Interviewer: The target is a biotin/lipoyl attachment protein from Eubacteriales.

Target sequence: MSAKTYHIKLNGKVYEVEIEEVQKGQNPKPTVQNSAPQSKKEVATTQNSSGESVEAPMPGTIVNIMVKNGDQVKKGQVIAILEAMKMENEIVAPTDGTVISVDIEKGQNVNLGDSLVQIG

Starting minibinder sequence: SARMDTRRLLLEYFELFGYLIEQEDFRGAERAFERFERLFANSPDKLVRRFYENFARNFRAFMRRRRAAQ

Backbone model:
Amino acid sequence: MSAKTYHIKLNGKVYEVEIEEVQKGQNPKPTVQNSAPQSKKEVATTQNSSGESVEAPMPGTIVNIMVKNGDQVKKGQVIAILEAMKMENEIVAPTDGTVISVDIEKGQNVNLGDSLVQIG
Amino acid sequence: SARMDTRRLLLEYFELFGYLIEQEDFRGAERAFERFERLFANSPDKLVRRFYENFARNFRAFMRRRRAAQ
Repeated sequence: MSAKTYHIKLNGKVYEVEIEEVQKGQNPKPTVQNSAPQSKKEVATTQNSSGESVEAPMPGTIVNIMVKNGDQVKKGQVIAILEAMKMENEIVAPTDGTVISVDIEKGQNVNLGDSLVQIG
Repeated sequence: SARMDTRRLLLEYFELFGYLIEQEDFRGAERAFERFERLFANSPDKLVRRFYENFARNFRAFMRRRRAAQ
């Protein structure tokens, strides 16, 4: 019930990957609480026109945050580092602008689509 | 629905990459990435495309750094 088995075929070989929950307390907790209560809560902010929410492109853990409220950033500038897939993934600003808010903290677990930084 | 199926498959690949990299199976990771790219690079789902674009850039940089570090 809590374990899933994936069958992924690569070049004629089938890999069977079973993903088990390590411990109920470890797994569900971090994810549940997360910052992903659905972007409804803080999202509030987004109205698109210009203020842009930079969202997590994948699940992972925030390792470092390179910006703070009021900083100016340029498109492509690294604003945070997310550990996922046993790699450090650089998260970059999608546009030039000023950091309006930083919605994450170092060490925080994030899910796909969680808001990380707002740029205006 | 097709969107949910695509996101579910994306997460399966996410887990596979984590496993392959942890096992240091870098050839397997490159082969998985080739299939991943064919499946997701042009997805109509914006979240899937953003995942792909970020991961592709970082994965390629990761592999280049490994080669350069030897």

Designer: Every structure and effect on binding here is a computed prediction, not a measurement.

Interviewer: How does mutating the binder's Arg31 to Ser change affinity?

Designer: It probably leaves it unchanged. On helix 2, the arginine only grazes target Leu10 and Asn11, and serine makes no lasting contact, so little seems at stake. The starting design remains the baseline.

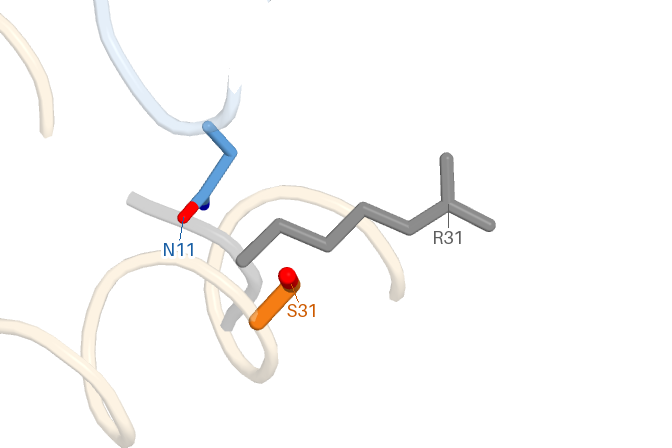
Arg31 to Ser, with the old side chain in gray, the new one in orange and target Asn11 in blue. Each close-up shows one of several predicted models, with close polar atoms joined by dashes; some don't hold up in repeat predictions, and the text doesn't count them.

Interviewer: Does Arg50 to Tyr make a weaker binder?

Designer: A stronger one is predicted, and it becomes the baseline. This helix 3 residue trades a salt bridge with target Glu55 for a hydrogen bond to its backbone and contact with target Pro57. The pose shifts, and binder Asn54 loses its hydrogen bond to the backbone of target Glu90. Aromatic rings pair well with proline, which may outweigh the losses.

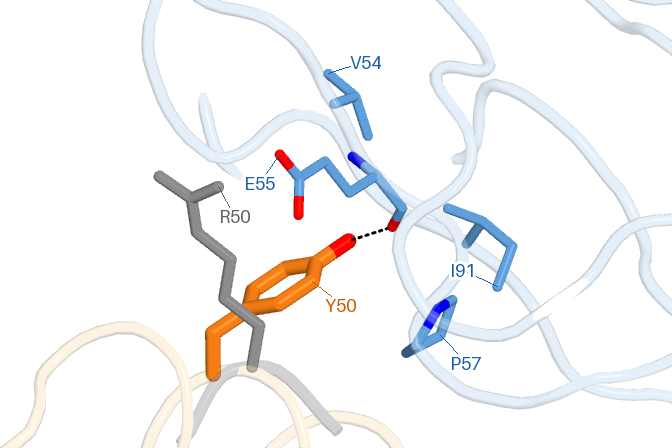
Arg50 to Tyr, with target Val54, Glu55, Pro57 and Ile91.

Interviewer: Is Phe51 to Ser likely to reinforce the interaction?

Designer: Yes, likely so, and it is carried forward. On helix 3, phenylalanine rests against target Pro57 and Leu112, while serine keeps the proline contact and hydrogen-bonds to its backbone. As the binder resettles, its Leu10 reaches target Leu112, though its Tyr50 loses the bond to target Glu55 and its Phe55 leaves target Met87. A small polar group seems to suit this stretch of backbone.

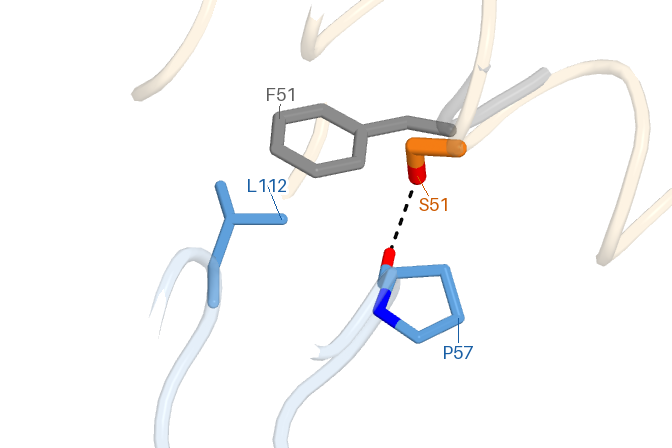
Phe51 to Ser, with target Pro57 and Leu112.

Interviewer: What does Gly28 to Met do to affinity?

Designer: Probably nothing, so the baseline stays. The helix 2 glycine only brushes target Tyr15, whereas methionine meets target Lys4, Tyr6 and Ile19 in a shifted pose. The added contacts don't explain the flat result.

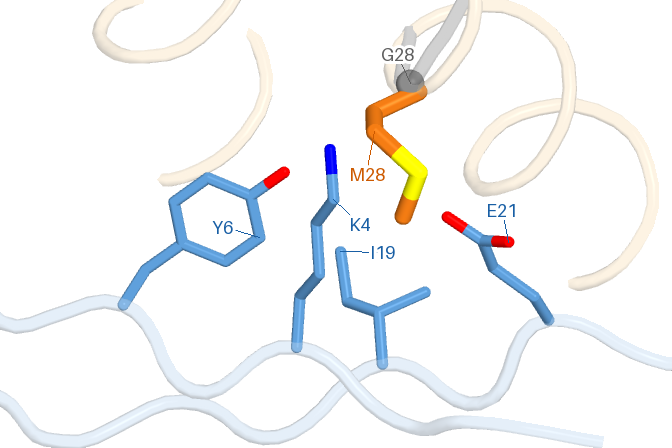
Gly28 to Met, with target Lys4, Tyr6, Ile19 and Glu21.

Interviewer: Does Tyr50 to Phe weaken binding?

Designer: No, it is predicted to be equivalent, and tyrosine stays. Phenylalanine still touches target Pro57 and adds Val54, suggesting that the ring matters more than the hydroxyl.

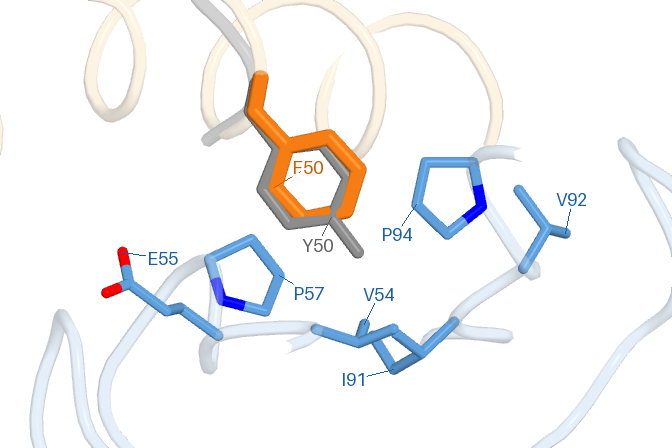
Tyr50 to Phe, with target residues including Val54 and Pro57.

Interviewer: Would Arg3 to Tyr strengthen the interaction?

Designer: No, it is likely left as is, and so is the baseline. The pose moves, but neither side chain holds on to the target from the start of helix 1.

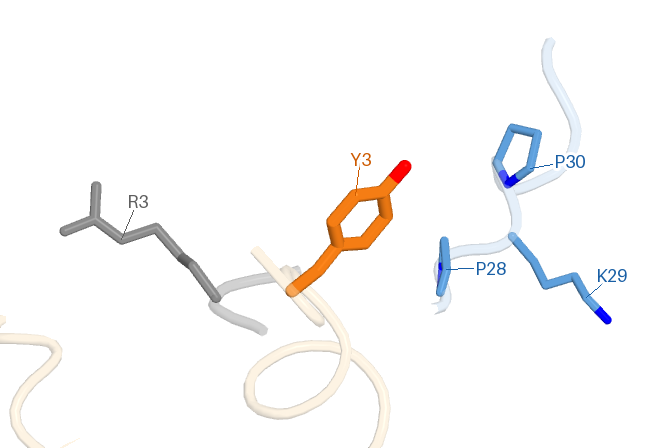
Arg3 to Tyr, with target Pro28, Lys29 and Pro30.

Interviewer: How does Arg3 to Val affect affinity?

Designer: It probably makes no difference, so arginine stays. The pose shifts again, and valine likewise finds no stable partner. This position appears to lie outside the interface.

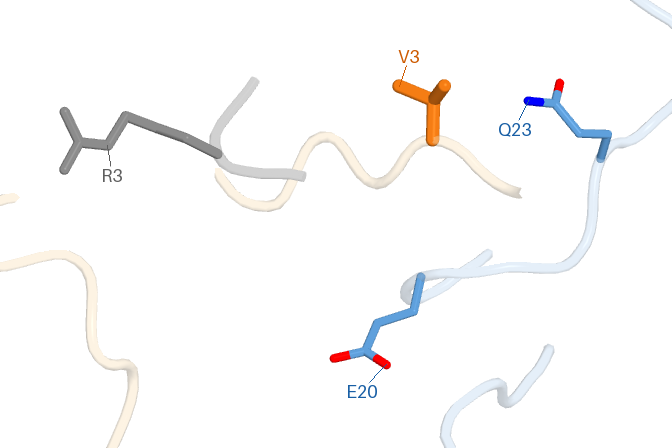
Arg3 to Val, with target Glu20 and Gln23.

Interviewer: Is the Asn58 to Ile variant a weaker binder?

Designer: Yes, it is predicted to be far weaker and is dropped. From helix 3, asparagine touches target Asn89 and Glu90 and hydrogen-bonds to the Glu90 backbone. Isoleucine retains only the Asn89 contact. Its hydrocarbon side chain cannot bond to that strand, which probably accounts for the loss.

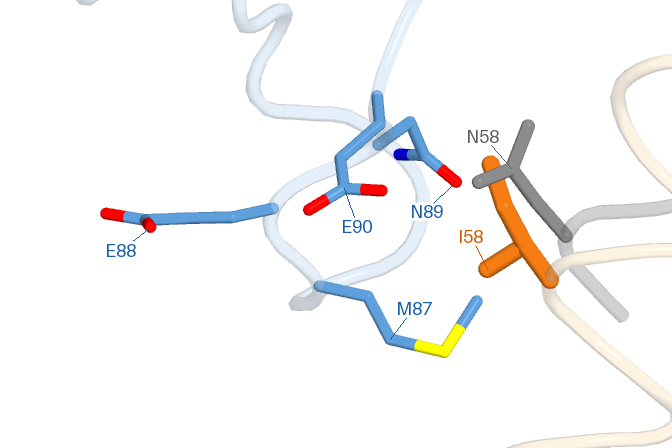
Asn58 to Ile, with target Met87, Glu88, Asn89 and Glu90.

Interviewer: Is the interaction reinforced by Glu12 to Phe?

Designer: No, it likely stays the same, and the baseline holds. The helix 1 glutamate scarcely reaches target Tyr6. In a shifted pose, phenylalanine lies against target Ile8, Val17 and Ile19, a reasonable hydrophobic match that brings no evident gain.

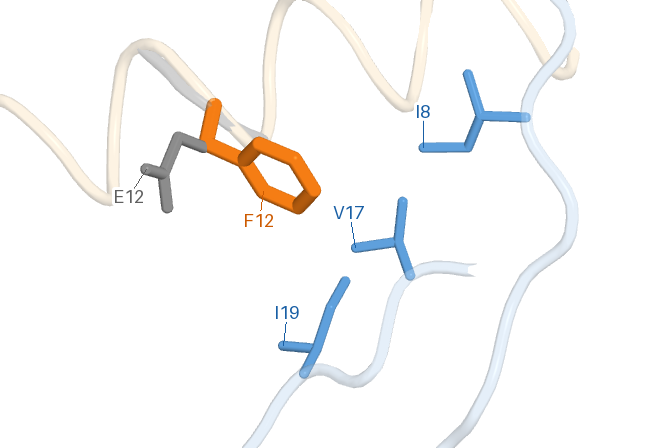
Glu12 to Phe, with target Ile8, Val17 and Ile19.

Interviewer: How do Leu16 to Phe and Arg35 to Tyr together change affinity?

Designer: They probably leave it unchanged, and neither is kept. The pose shifts, with position 16 on helix 1 still touching target Ile8 and position 35 on helix 2 letting go of target Leu10. Their separate effects are unknown.

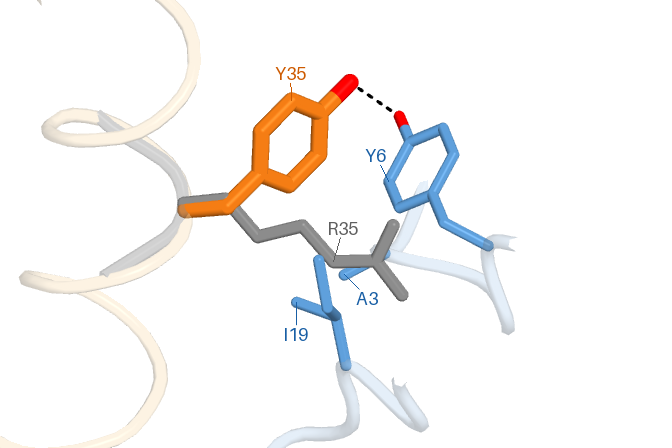
Arg35 to Tyr, with target Ala3, Tyr6 and Ile19.

Interviewer: Does Leu11 to Ile weaken the binder?

Designer: It is modelled as just equivalent, so leucine stays. On helix 1, leucine contacts target Pro59 and Leu112. Isoleucine keeps only Leu112 as the pose adjusts, so that proline contact seems dispensable.

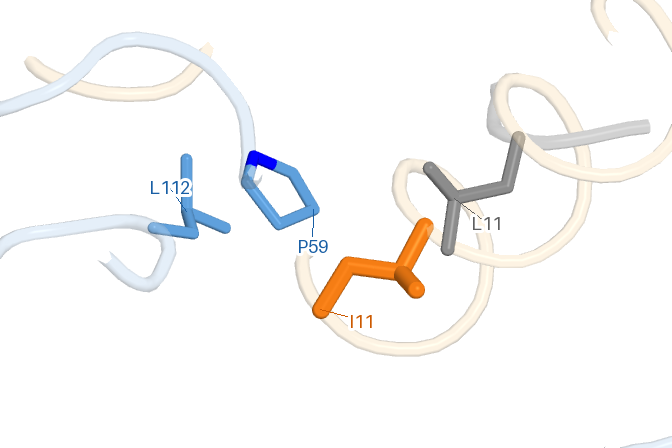
Leu11 to Ile, with target Pro59 and Leu112.

Interviewer: Are Asp5 to Arg and Asn54 to Ile together likely to reinforce binding?

Designer: Yes, likely by a large margin, and both join the baseline. Position 5 on helix 1 has no stable contact before or after. On helix 3, Asn54 touches only target Pro57, while isoleucine also reaches target Met58 and Ile91. In the new pose, binder Phe55 regains target Met87, and binder Arg57 loses its hydrogen bond to the target's Glu90 backbone. Filling a hydrophobic patch is a plausible explanation, but neither mutation is tested alone.

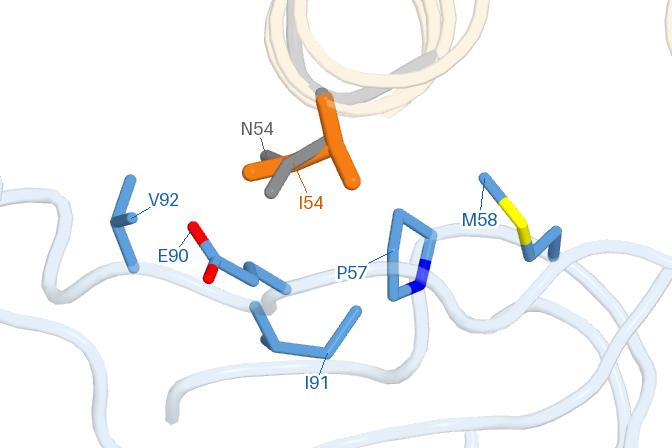
Asn54 to Ile, with target residues including Pro57, Met58 and Ile91.

Interviewer: What happens to affinity with Ser51 to Asn?

Designer: It probably falls sharply, so serine stays. Asparagine still touches target Pro57 but loses the backbone hydrogen bond. The binder shifts, gaining some contacts but losing others, including the salt bridge from its Lys46 to target Glu52. Since phenylalanine also does worse than serine, this site seems to need both small size and a well-placed hydrogen bond donor.

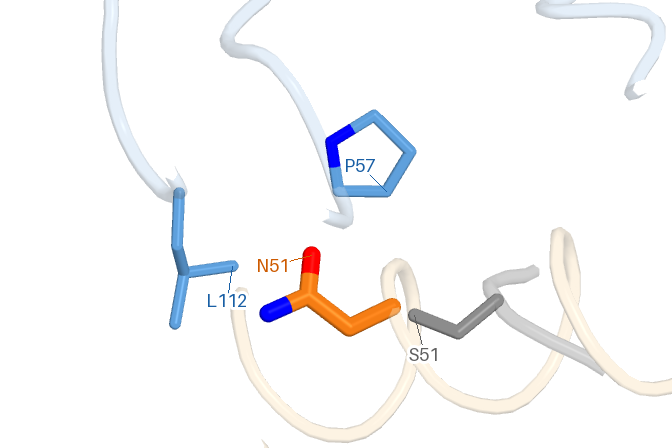
Ser51 to Asn, with target Pro57 and Leu112.

Interviewer: Do Leu10 to Tyr and Glu22 to Asp make a weaker binder?

Designer: Yes, much weaker in the prediction, and both helix 1 mutations are dropped. Leucine sits against target Leu112, whereas tyrosine only skims target Pro57. Glutamate touches target Lys86, and aspartate forms a salt bridge with it. The pose shifts, separating binder Lys46 from target Glu52 and binder Phe55 from target Met87. These losses may outweigh the new salt bridge, though neither mutation can be blamed alone.

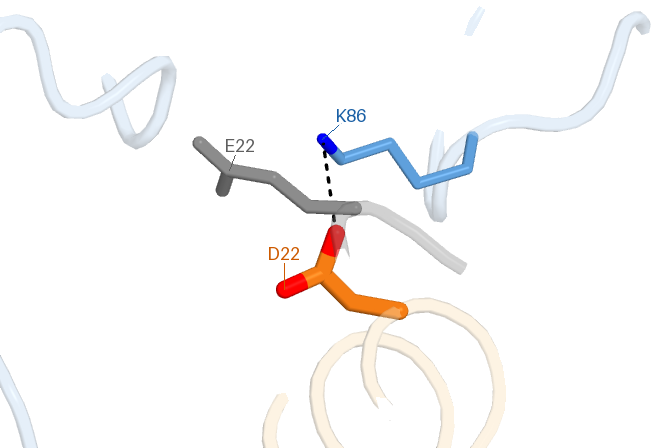
Glu22 to Asp, with target Lys86.

Interviewer: Would Ile54 to Lys with Asn58 to Thr reinforce the interaction?

Designer: No, it is likely badly undermined, and the baseline stands. Lysine keeps target Pro57 but gives up Met58 and Ile91. Threonine touches target Met87 and hydrogen-bonds to Asn89, but the bond to the Glu90 backbone disappears, and the pose shifts. A charge at a hydrophobic patch, the missing backbone bond or both could be responsible.

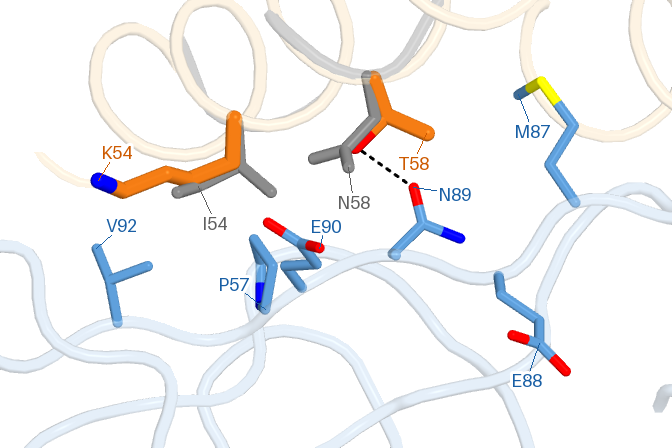
Ile54 to Lys and Asn58 to Thr, with target residues including Pro57, Met87, Asn89 and Glu90.

Interviewer: How does Arg31 to Ile change affinity?

Designer: It probably leaves it as it is, and the mutation isn't kept. Arginine has no lasting contact in this baseline, while isoleucine meets target Leu10 and Asn11 in a shifted pose. As with serine, the position seems tolerant.

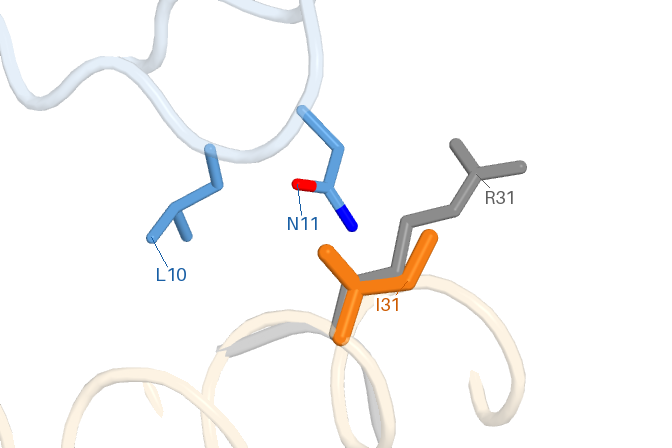
Arg31 to Ile, with target Leu10 and Asn11.

Interviewer: Which variant ranks best overall?

Designer: The one combining Asp5 to Arg, Arg50 to Tyr, Phe51 to Ser and Asn54 to Ile. It is predicted to bind far better than the start, with a confidently modelled interface.

Its sequence: SARMRTRRLLLEYFELFGYLIEQEDFRGAERAFERFERLFANSPDKLVRYSYEIFARNFRAFMRRRRAAQ

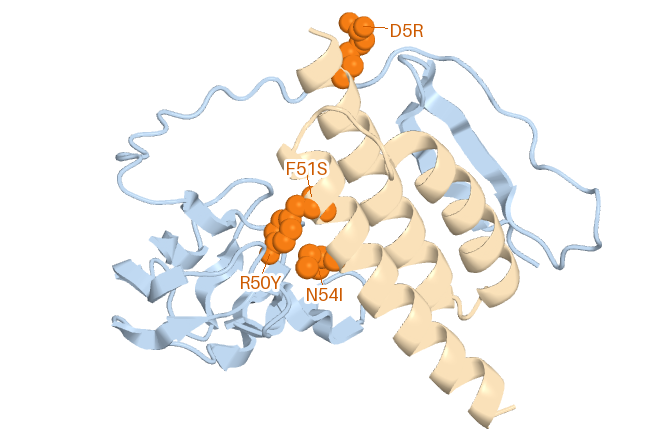
The final complex, with the target in pale blue, the binder in pale orange and the side chains that differ from the start as orange spheres.

Interviewer: What does this target want from a binder?

Designer: The predictions favor a helix 3 that combines hydrophobic packing with hydrogen bonds to the target's backbone. That means an aromatic ring at binder position 50 against target Pro57, serine at 51 bonding to that proline's backbone, and asparagine at 58 bonding to the backbone of target Glu90. They also appear to favor isoleucine at 54 against target Met58 and Ile91, and leucine at 10 against target Leu112, though that evidence comes from paired mutations. The best variant also covers target Met58, Met85 and Met87 with phenylalanines, which no variant tests.

The predictions argue against larger residues at 51, a nonpolar one at 58 and possibly a charge at 54. Extra hydrophobic contacts from binder positions 12, 28 or 31 to the target's N-terminal region bring no predicted benefit, so more contact alone is not enough.